# Side-chain changes in an antibody Fv against a bacterial YolD-like protein

The starting design was an antibody Fv, with a heavy chain (HC) and a light chain (LC), modelled against a bacterial YolD-like family protein.

Target: MSDAIKGVRAKIRWKPTSAMHHLQKRKSRGHLPPDATLEDYEKIILKVLSDKSAQVYRYWYNRVPYVTVIAVVQNKQWLVMFNYDGIMESCFVLERPQQYLAKPGFEWIGFLREVDNEL

Starting design: VH: QVQLVQSGAEVKKPGASVKVSCRASGYTFRRSFISWVRQAPGQGLEWMGWIRISDGDTDYSQKLQGRVTMTTDTSTNTVYMELRTLQSDDTAVYYCARFSLVLDSSGSYVWKWVWGQGTTVTVSS VL: DVVMTQSPLSLPVTLGQPASISCRSSQSLLFPPPNSTLNWFQQGPGQSPRRLIYKASIRDSGVPDRFSGSGSGTDFTLKISRVEAEDVGVYYCMQRSQYPLTFGGGTKVEIK

This is the structural model for those sequences.
Amino acid sequence: MSDAIKGVRAKIRWKPTSAMHHLQKRKSRGHLPPDATLEDYEKIILKVLSDKSAQVYRYWYNRVPYVTVIAVVQNKQWLVMFNYDGIMESCFVLERPQQYLAKPGFEWIGFLREVDNEL
Amino acid sequence: QVQLVQSGAEVKKPGASVKVSCRASGYTFRRSFISWVRQAPGQGLEWMGWIRISDGDTDYSQKLQGRVTMTTDTSTNTVYMELRTLQSDDTAVYYCARFSLVLDSSGSYVWKWVWGQGTTVTVSS
Amino acid sequence: DVVMTQSPLSLPVTLGQPASISCRSSQSLLFPPPNSTLNWFQQGPGQSPRRLIYKASIRDSGVPDRFSGSGSGTDFTLKISRVEAEDVGVYYCMQRSQYPLTFGGGTKVEIK
């Protein structure tokens, strides 16, 4: 878990073509302004992954585990998700965090300050 | 089996400093956090701060900021807590506690707490 | 800081009878998802603290099933279904919702 977090913080890696698809989706939903760049989007990811009070979850989907990190950036609650190889899966605004995080598969682990450098 | 063994009791005068040691045995020291918690006579538990062993990163309670320093010596698997400018209300039992994330046999993440035996520090004139 | 308030402060109990300890937080502990930020500790006379319950209701390894925790949000309860002599000591709740970690004032359980 900690190695994946450090890996994404050092270099954000996306699956082929997914970065631009996620960026456009954030703009269309009003999570980012219409003129936001990939650099603006990735700055949000890095802010989330550098917030010592960020909340860290493990998320299971189809028996595949993902690291999920959640923090407030610019008054919006952002979720960052990546696999254990440090490859980005998603980054978006949680509009209903209590409802979303109550779904099956989410396991709260701790704060980023606690999890970073564990397991 | 992980054990935390603390240094012995200390008697200090006001204005002095105390340095309490906490030595870990039986486990990999670098992948853990050591918290310090104190308990004044007849009082509850008070969190003082923690140190991440891998890089020495610390976070101290605001009340103690400026008076407390936590350090590590990885060659001896030991953490030190130094409290300076002691006053009578610093009289307490000081506990170190290992707070670590582990995987259980089912693959679930579990936080484990392991406590040292405590070190009595008495501050009196 | 999150203030944790316990009641009662002292709880004399007859052996074999139930005991109930209340803990209230000054802020909701529902985020992250309910019951993940509240712990219960036991401290026997002259001993170091020992965790009993985490995530408000999950017993730690080796904790007898006579101990149970319940509650969410701001109100939490530790129950001992049948008090034994070894249960004497002080019980603390602790929140992990934010730093600094904060403990309740303690509840002293003793045999009357």
């Amino acid at each position: 878990m900690s190695d994946a977090i450090k890996g994404v913080r050092a270099k954000i890696r996306w699956k082929p073509t997914s970065a631009m698809h996620h960026l456009q989706k954030r703009k269309s939903r009003g999570h980012l302004p219409p003129d936001a760049t990939l650099e603006d989007y990735e700055k949000i990811i890095l802010k989330v992954l550098s917030d010592k009070s960020a909340q860290v979850y493990r998320y299971w989907y189809n028996r595949v585990p993902y690291v999920t990190v959640i923090a407030v950036v610019q008054n919006k609650q952002w979720l960052v998700m990546f696999n254990y190889d440090g490859i980005m899966e998603s980054c978006f605004v949680l509009e209903r965090p209590q409802q979303y995080l109550a779904k099956p598969g989410f396991e709260w682990i701790g704060f980023l300050r606690e999890v970073d450098n564990e397991l | 089996q992980v054990q935390l063994v603390q240094s012995g009791a200390e008697v200090k005068k006001p204005g002095a400093s105390v340095k309490v040691s906490c030595r870990a045995s039986g486990y990999t020291f670098r992948r853990s956090f050591i918290s310090w918690v104190r308990q004044a006579p007849g009082q509850g538990l008070e969190w003082m701060g923690w140190i991440r062993i891998s890089d020495g990163d610390t976070d101290y309670s605001q009340k103690l900021q400026g008076r407390v320093t936590m350090t590590t010596d990885t060659s001896t698997n030991t953490v030190y807590m130094e409290l300076r400018t002691l006053q009578s209300d610093d009289t307490a039992v000081y506990y170190c506690a290992r707070f670590s994330l582990v995987l259980d046999s089912s693959g679930s993440y579990v936080w484990k707490w392991v406590w040292g035996q405590g070190t009595t520090v008495t501050v009196s004139s | 800081d999150v203030v944790m308030t316990q009641s009662p402060l002292s709880l004399p109990v007859t052996l074999g009878q139930p005991a109930s300890i209340s803990c209230r937080s000054s802020q909701s502990l529902l985020f992250p998802p309910p019951n993940s930020t509240l712990n219960w500790f036991q401290q026997g006379p002259g001993q170091s603290p020992r965790r009993l319950i985490y995530k408000a209701s999950i017993r730690d390894s080796g904790v007898p099933d006579r101990f149970s925790g319940s509650g969410s949000g701001t109100d939490f309860t530790l129950k001992i279904s049948r008090v034994e002599a070894e249960d004497v000591g002080v019980y603390y709740c602790m929140q992990r919702s934010q730093y600094p970690l904060t403990f309740g004032g303690g509840t002293k359980v003793e045999i009357k």

All structures and binding changes were computed, and none was measured. Numbering runs sequentially along each chain, and residues without an HC or LC label belong to the target.

HC CDR3 lay against strand residues R58, E107 and I109, while LC CDR1 covered Q55, L101 and W108. Both chains met at the helix carrying R113 and E114, where HC D59 paired with R113 and LC R96 with E114.

## The light-chain loops and the rim

The first mutant combined HC F99Y with LC P32E/S36D. LC P32 had packed on Q55 and W108, while HC F99 grazed E114 and LC S36 grazed W108. Computed binding went down sharply, and no reliable pose emerged. Two added acids near an aromatic surface may have been poorly tolerated.

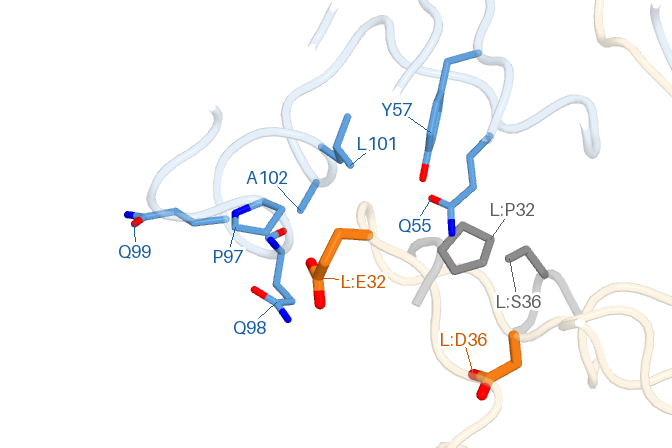
LC P32E/S36D overlaid on the parent's pose near Q55, Y57 and L101, with old side chains gray, new ones orange and target residues blue. Only one of the repeated predictions is pictured each time, with dashes for its possible hydrogen bonds; some don't hold up in repeat predictions, and the text doesn't count them.

HC R31N and LC Q98F altered peripheral residues that had brushed N117–L119 and F111, respectively. Computed binding went up, and this mutant became the parent sequence. The asparagine still skimmed N117 and E118, and the phenylalanine found no steady partner, so the contacts did not explain the gain.

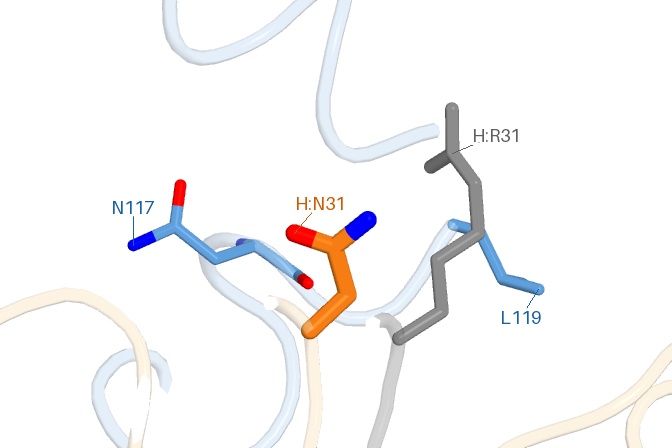
HC R31N beside N117 and L119.

HC S32A/S108I came with LC F31P/Y99R. LC F31 had packed on Q55 and F111, and LC Y99 had rested on F111 and hydrogen-bonded to E114; the serines made little or no contact. Computed binding dropped steeply. The new proline met Y57 and W108, but LC P32 lost its packing and the arginine only grazed F111. Removing both aromatic rings probably unseated the light chain.

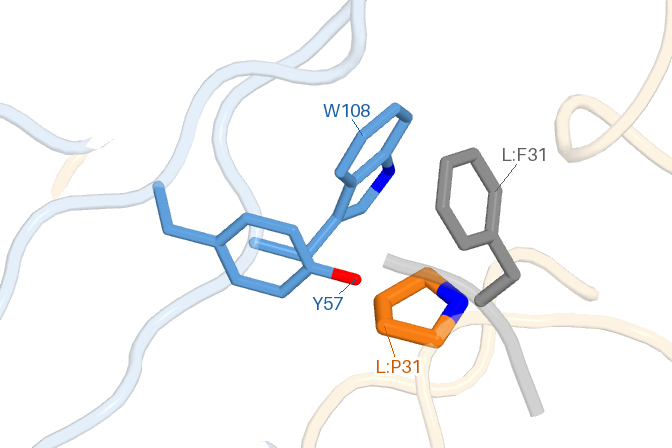
LC F31P near Y57 and W108, with the parent overlaid on the mutant's pose.

HC S32R, at a position without steady contact, accompanied LC P33G/P34F. Between them, these prolines had covered P97, Q98, L101 and A102. Computed binding went far down. The arginine reached E118 and the phenylalanine met Y57 and W108, but the glycine kept only faint contacts and LC P32 shifted partners. The prolines likely held the loop in shape.

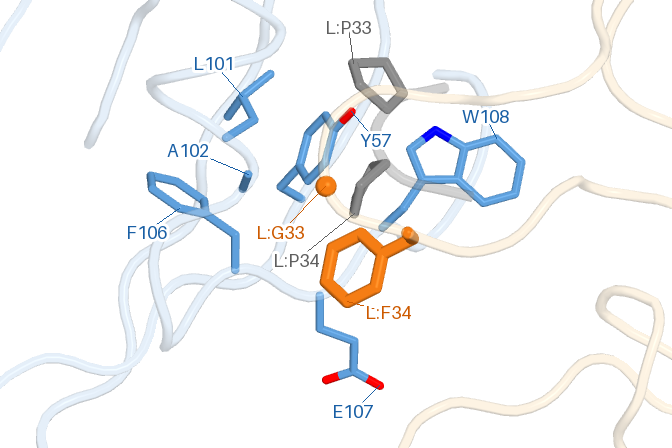
LC P33G/P34F near Y57, L101, A102 and W108, with the parent overlaid on the mutant's pose.

## HC CDR3 and the target's strands and helix

The next mutant joined HC F33L/S100K/Y109F to LC L30N. HC F33 had packed on R113 and E114, and HC Y109 on M1, R58 and I109, with a hydrogen bond to Y84. HC S100 had no steady partner, and LC L30 brushed Q98. Computed binding rose, and all four changes were carried forward.

HC F109 gave up the Y84 bond but added packing on E107 and L119 and a backbone bond to E107, perhaps seating better without the hydroxyl. HC L33 stayed on E114, HC K100 grazed E118, and LC N30 bonded to Q98 through its backbone. No single change could be credited.

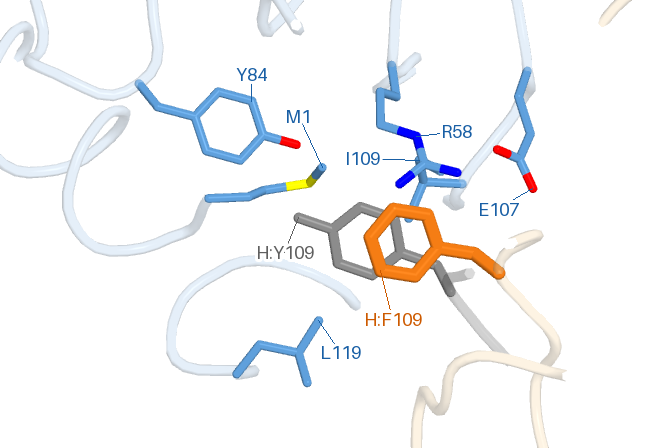
HC Y109F among M1, R58, Y84, E107, I109 and L119.

HC L33Y/D59K/L101N was combined with LC Y99E. The old HC residues had, in order, packed on E114, paired with R113, and covered I109 and L119; LC Y99 had bonded to E114. Computed binding fell heavily, and the complex could not be placed with confidence. Like charges were a plausible cause, with lysine facing R113 and glutamate facing E114.

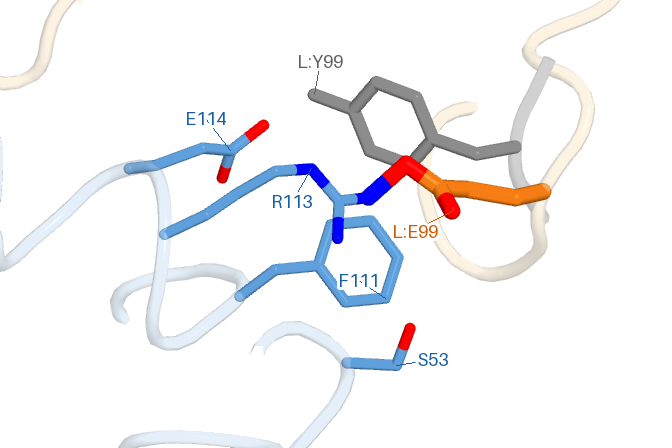
LC Y99E near F111, R113 and E114.

HC F109Y and LC N30L restored starting residues, alongside HC K112R at a position with no steady contact. HC F109 had spanned M1, R58, E107, I109 and L119, and LC N30 had bonded to Q98. Computed binding went down. The leucine kept that backbone bond, while the tyrosine regained Y84 but lost packing on E107 and L119, suggesting that phenylalanine fitted better.

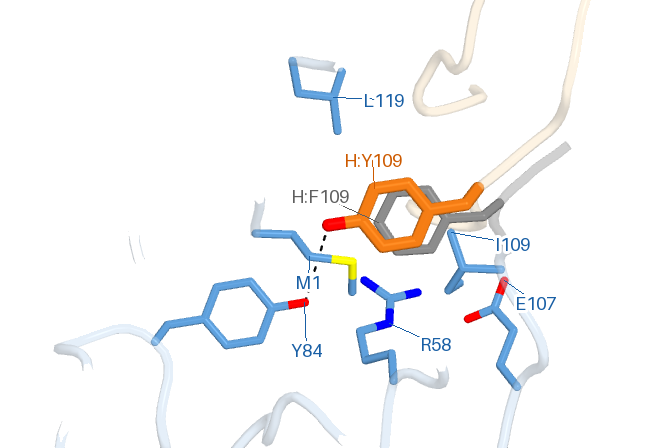
HC F109Y among R58, Y84, E107, I109 and L119.

## Around E114 and the target's tail

HC N31R/S32D/D55E came with LC S97A. HC D55 had hydrogen-bonded to N117, HC N31 and HC S32 had skimmed the tail around E118, and LC S97 had brushed F111. There was a large fall in computed binding. The arginine packed on E118, the glutamate turned to K6, and HC S54 left N117. CDR2 of the HC may have drifted off the tail, though the cause was unclear.

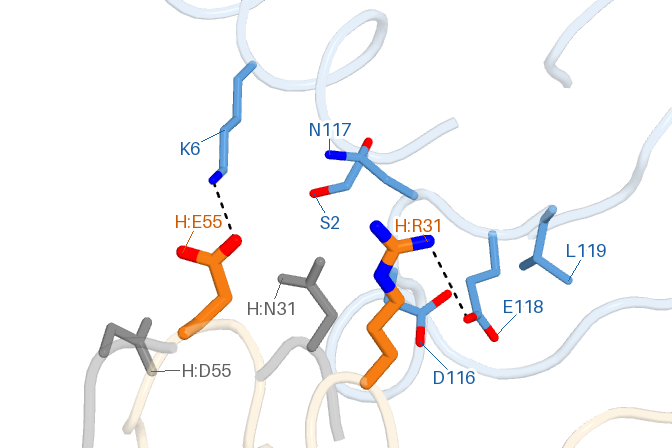
HC N31R/D55E near K6, N117 and E118.

In HC T58S/S108R with LC R96M/S97Y, three of the old residues had made only glancing contacts, whereas LC R96 had packed on W108 and formed a salt bridge with E114. Computed binding went down markedly, leaving no dependable pose. Methionine could not supply that charge pair, a likely contributor.

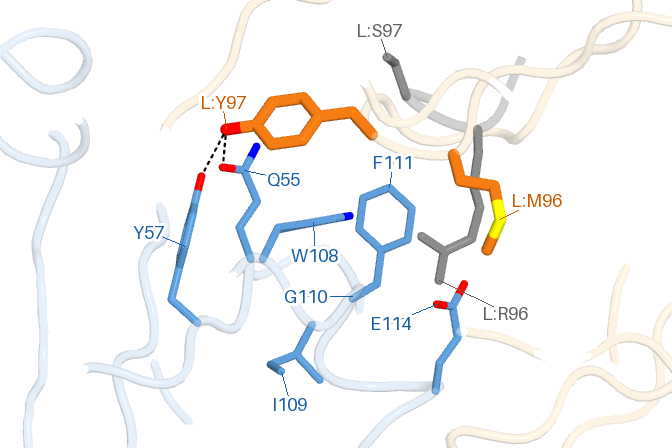
LC R96M/S97Y near W108, F111 and E114.

HC D59E/L103K and LC R96G replaced the salt-bridge partners of R113 and E114, along with a leucine that grazed R58. Computed binding went down steeply, and the placement was uncertain. Glutamate preserved its position's charge, but glycine offered neither the charge nor the packing of LC R96.

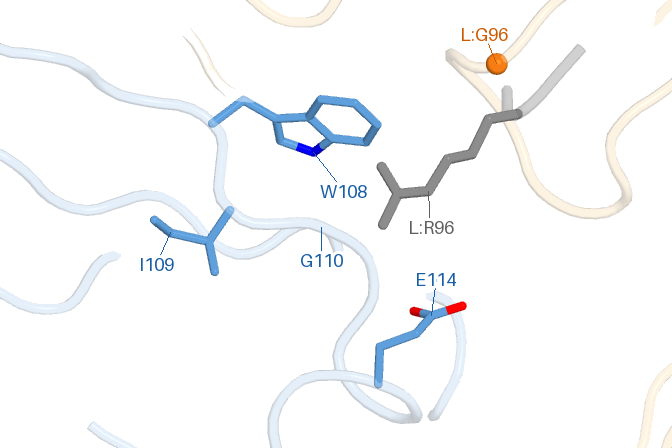
LC R96G near W108 and E114.

HC L33H and LC Y99W changed two residues that had packed on E114, the tyrosine also hydrogen-bonding to it. Computed binding declined sharply. The histidine made hydrogen bonds to E118 and the E114 backbone. The tryptophan still covered F111, R113 and E114 but lacked the tyrosine's bond, which may have mattered more.

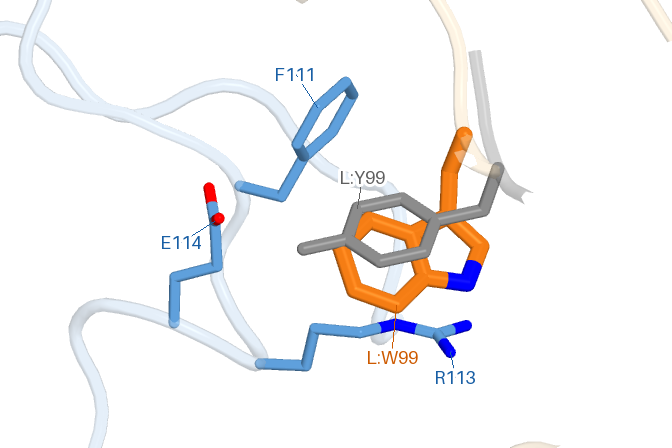
LC Y99W against F111, R113 and E114.

HC D55N was paired with LC N35H/F98Q, the last a return to the starting residue. HC D55 had bonded to N117, and neither LC residue had a steady partner. Computed binding went up, making this the parent sequence. LC H35 packed on W108, HC N55 only skimmed N117, and HC R52 gained a salt bridge with E118. Extra aromatic packing could have helped, as could removing an acid near the acidic tail.

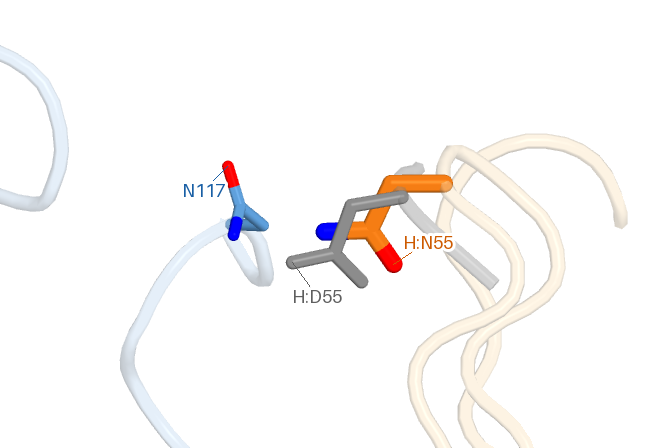
HC D55N beside N117.

## Prolines and aromatic contacts

LC P33F/Y99F replaced a proline packed on P97, Q98 and L101 and the tyrosine bonded to E114. Computed binding went far down. LC F33 kept its backbone bond to Y57 but packed only on L101, LC F99 lost the hydrogen bond, and several HC contacts with E118 disappeared. Both the proline's shape and the hydroxyl may have been needed.

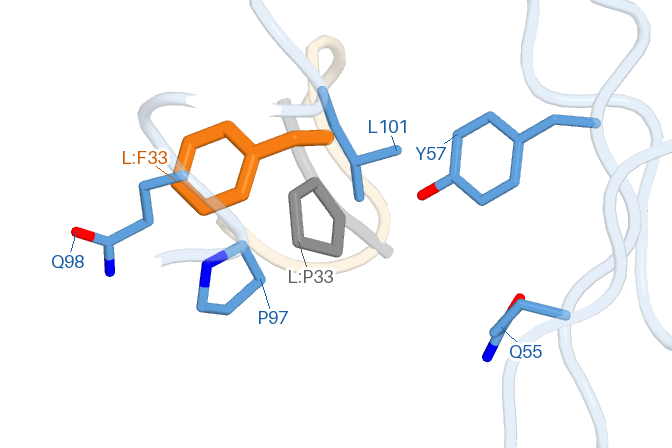
LC P33F near Y57, P97, Q98 and L101.

HC W50D/F109Y changed the tryptophan lying on R113 and the phenylalanine on R58, E107, I109 and L119. The drop in computed binding was large. The aspartate formed a salt bridge with R113, the tyrosine again missed L119, and HC R52 lost packing on N117 and E118. A charge pair apparently could not make up for the lost packing.

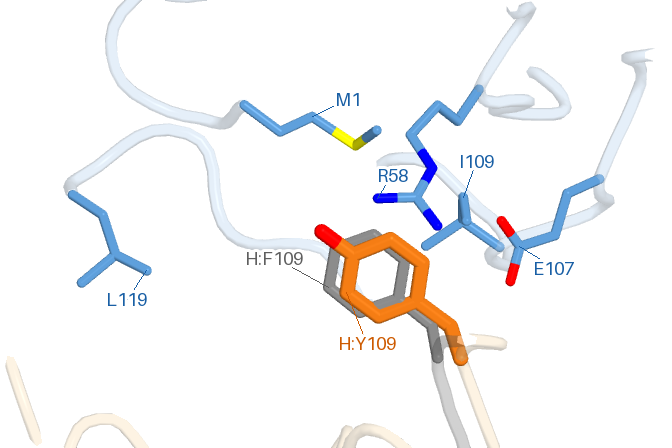
HC F109Y near R58, E107, I109 and L119.

LC P32I/R96F replaced the proline on Q55, W108 and F111 and the arginine bridging to E114. Computed binding fell sharply, with no trustworthy pose. Both new side chains were hydrophobic, but presumably could not reproduce the loop's shape or the charge pair.

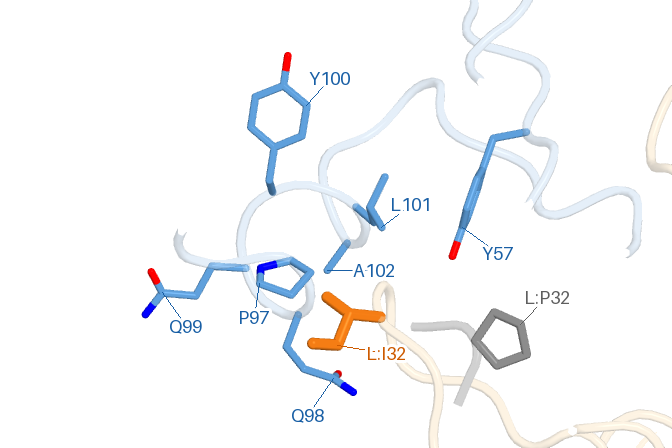
LC P32I overlaid on the parent's pose near Y57, P97, Q98 and L101.

## The interface as a whole

The best design carried HC R31N/F33L/D55N/S100K/Y109F and LC L30N/N35H. Its computed binding was far above that of the start, and its interface was modelled with confidence.

Best design: VH: QVQLVQSGAEVKKPGASVKVSCRASGYTFRNSLISWVRQAPGQGLEWMGWIRISNGDTDYSQKLQGRVTMTTDTSTNTVYMELRTLQSDDTAVYYCARFKLVLDSSGSFVWKWVWGQGTTVTVSS VL: DVVMTQSPLSLPVTLGQPASISCRSSQSLNFPPPHSTLNWFQQGPGQSPRRLIYKASIRDSGVPDRFSGSGSGTDFTLKISRVEAEDVGVYYCMQRSQYPLTFGGGTKVEIK

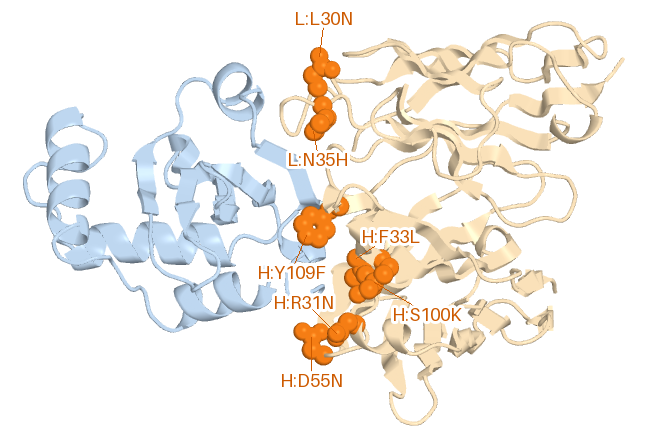
The final complex, with the target pale blue, the binder pale orange and side chains that differ from the start as orange spheres.

Because changes always came in groups, preferences at single positions remained inferences. The predictions favored complementary charges along the target's helix and tail: HC D59 for R113, LC R96 for E114, and HC R52 and HC K100 for E118. They also favored HC W50 on R113 and a tyrosine at LC 99, whose hydroxyl could bond to E114.

The strands were best served by nonpolar packing, with phenylalanine at HC 109, leucine at HC 101, and HC W111 bonded to the I109 backbone. From Q55 across W108 to L101, the predictions favored LC F31 and the rigid prolines at LC 32–34, with LC H35 on W108. They argued against replacing those prolines, removing LC R96 or LC Y99, trading aromatic packing for a salt bridge, or setting like charges against R113 and E114.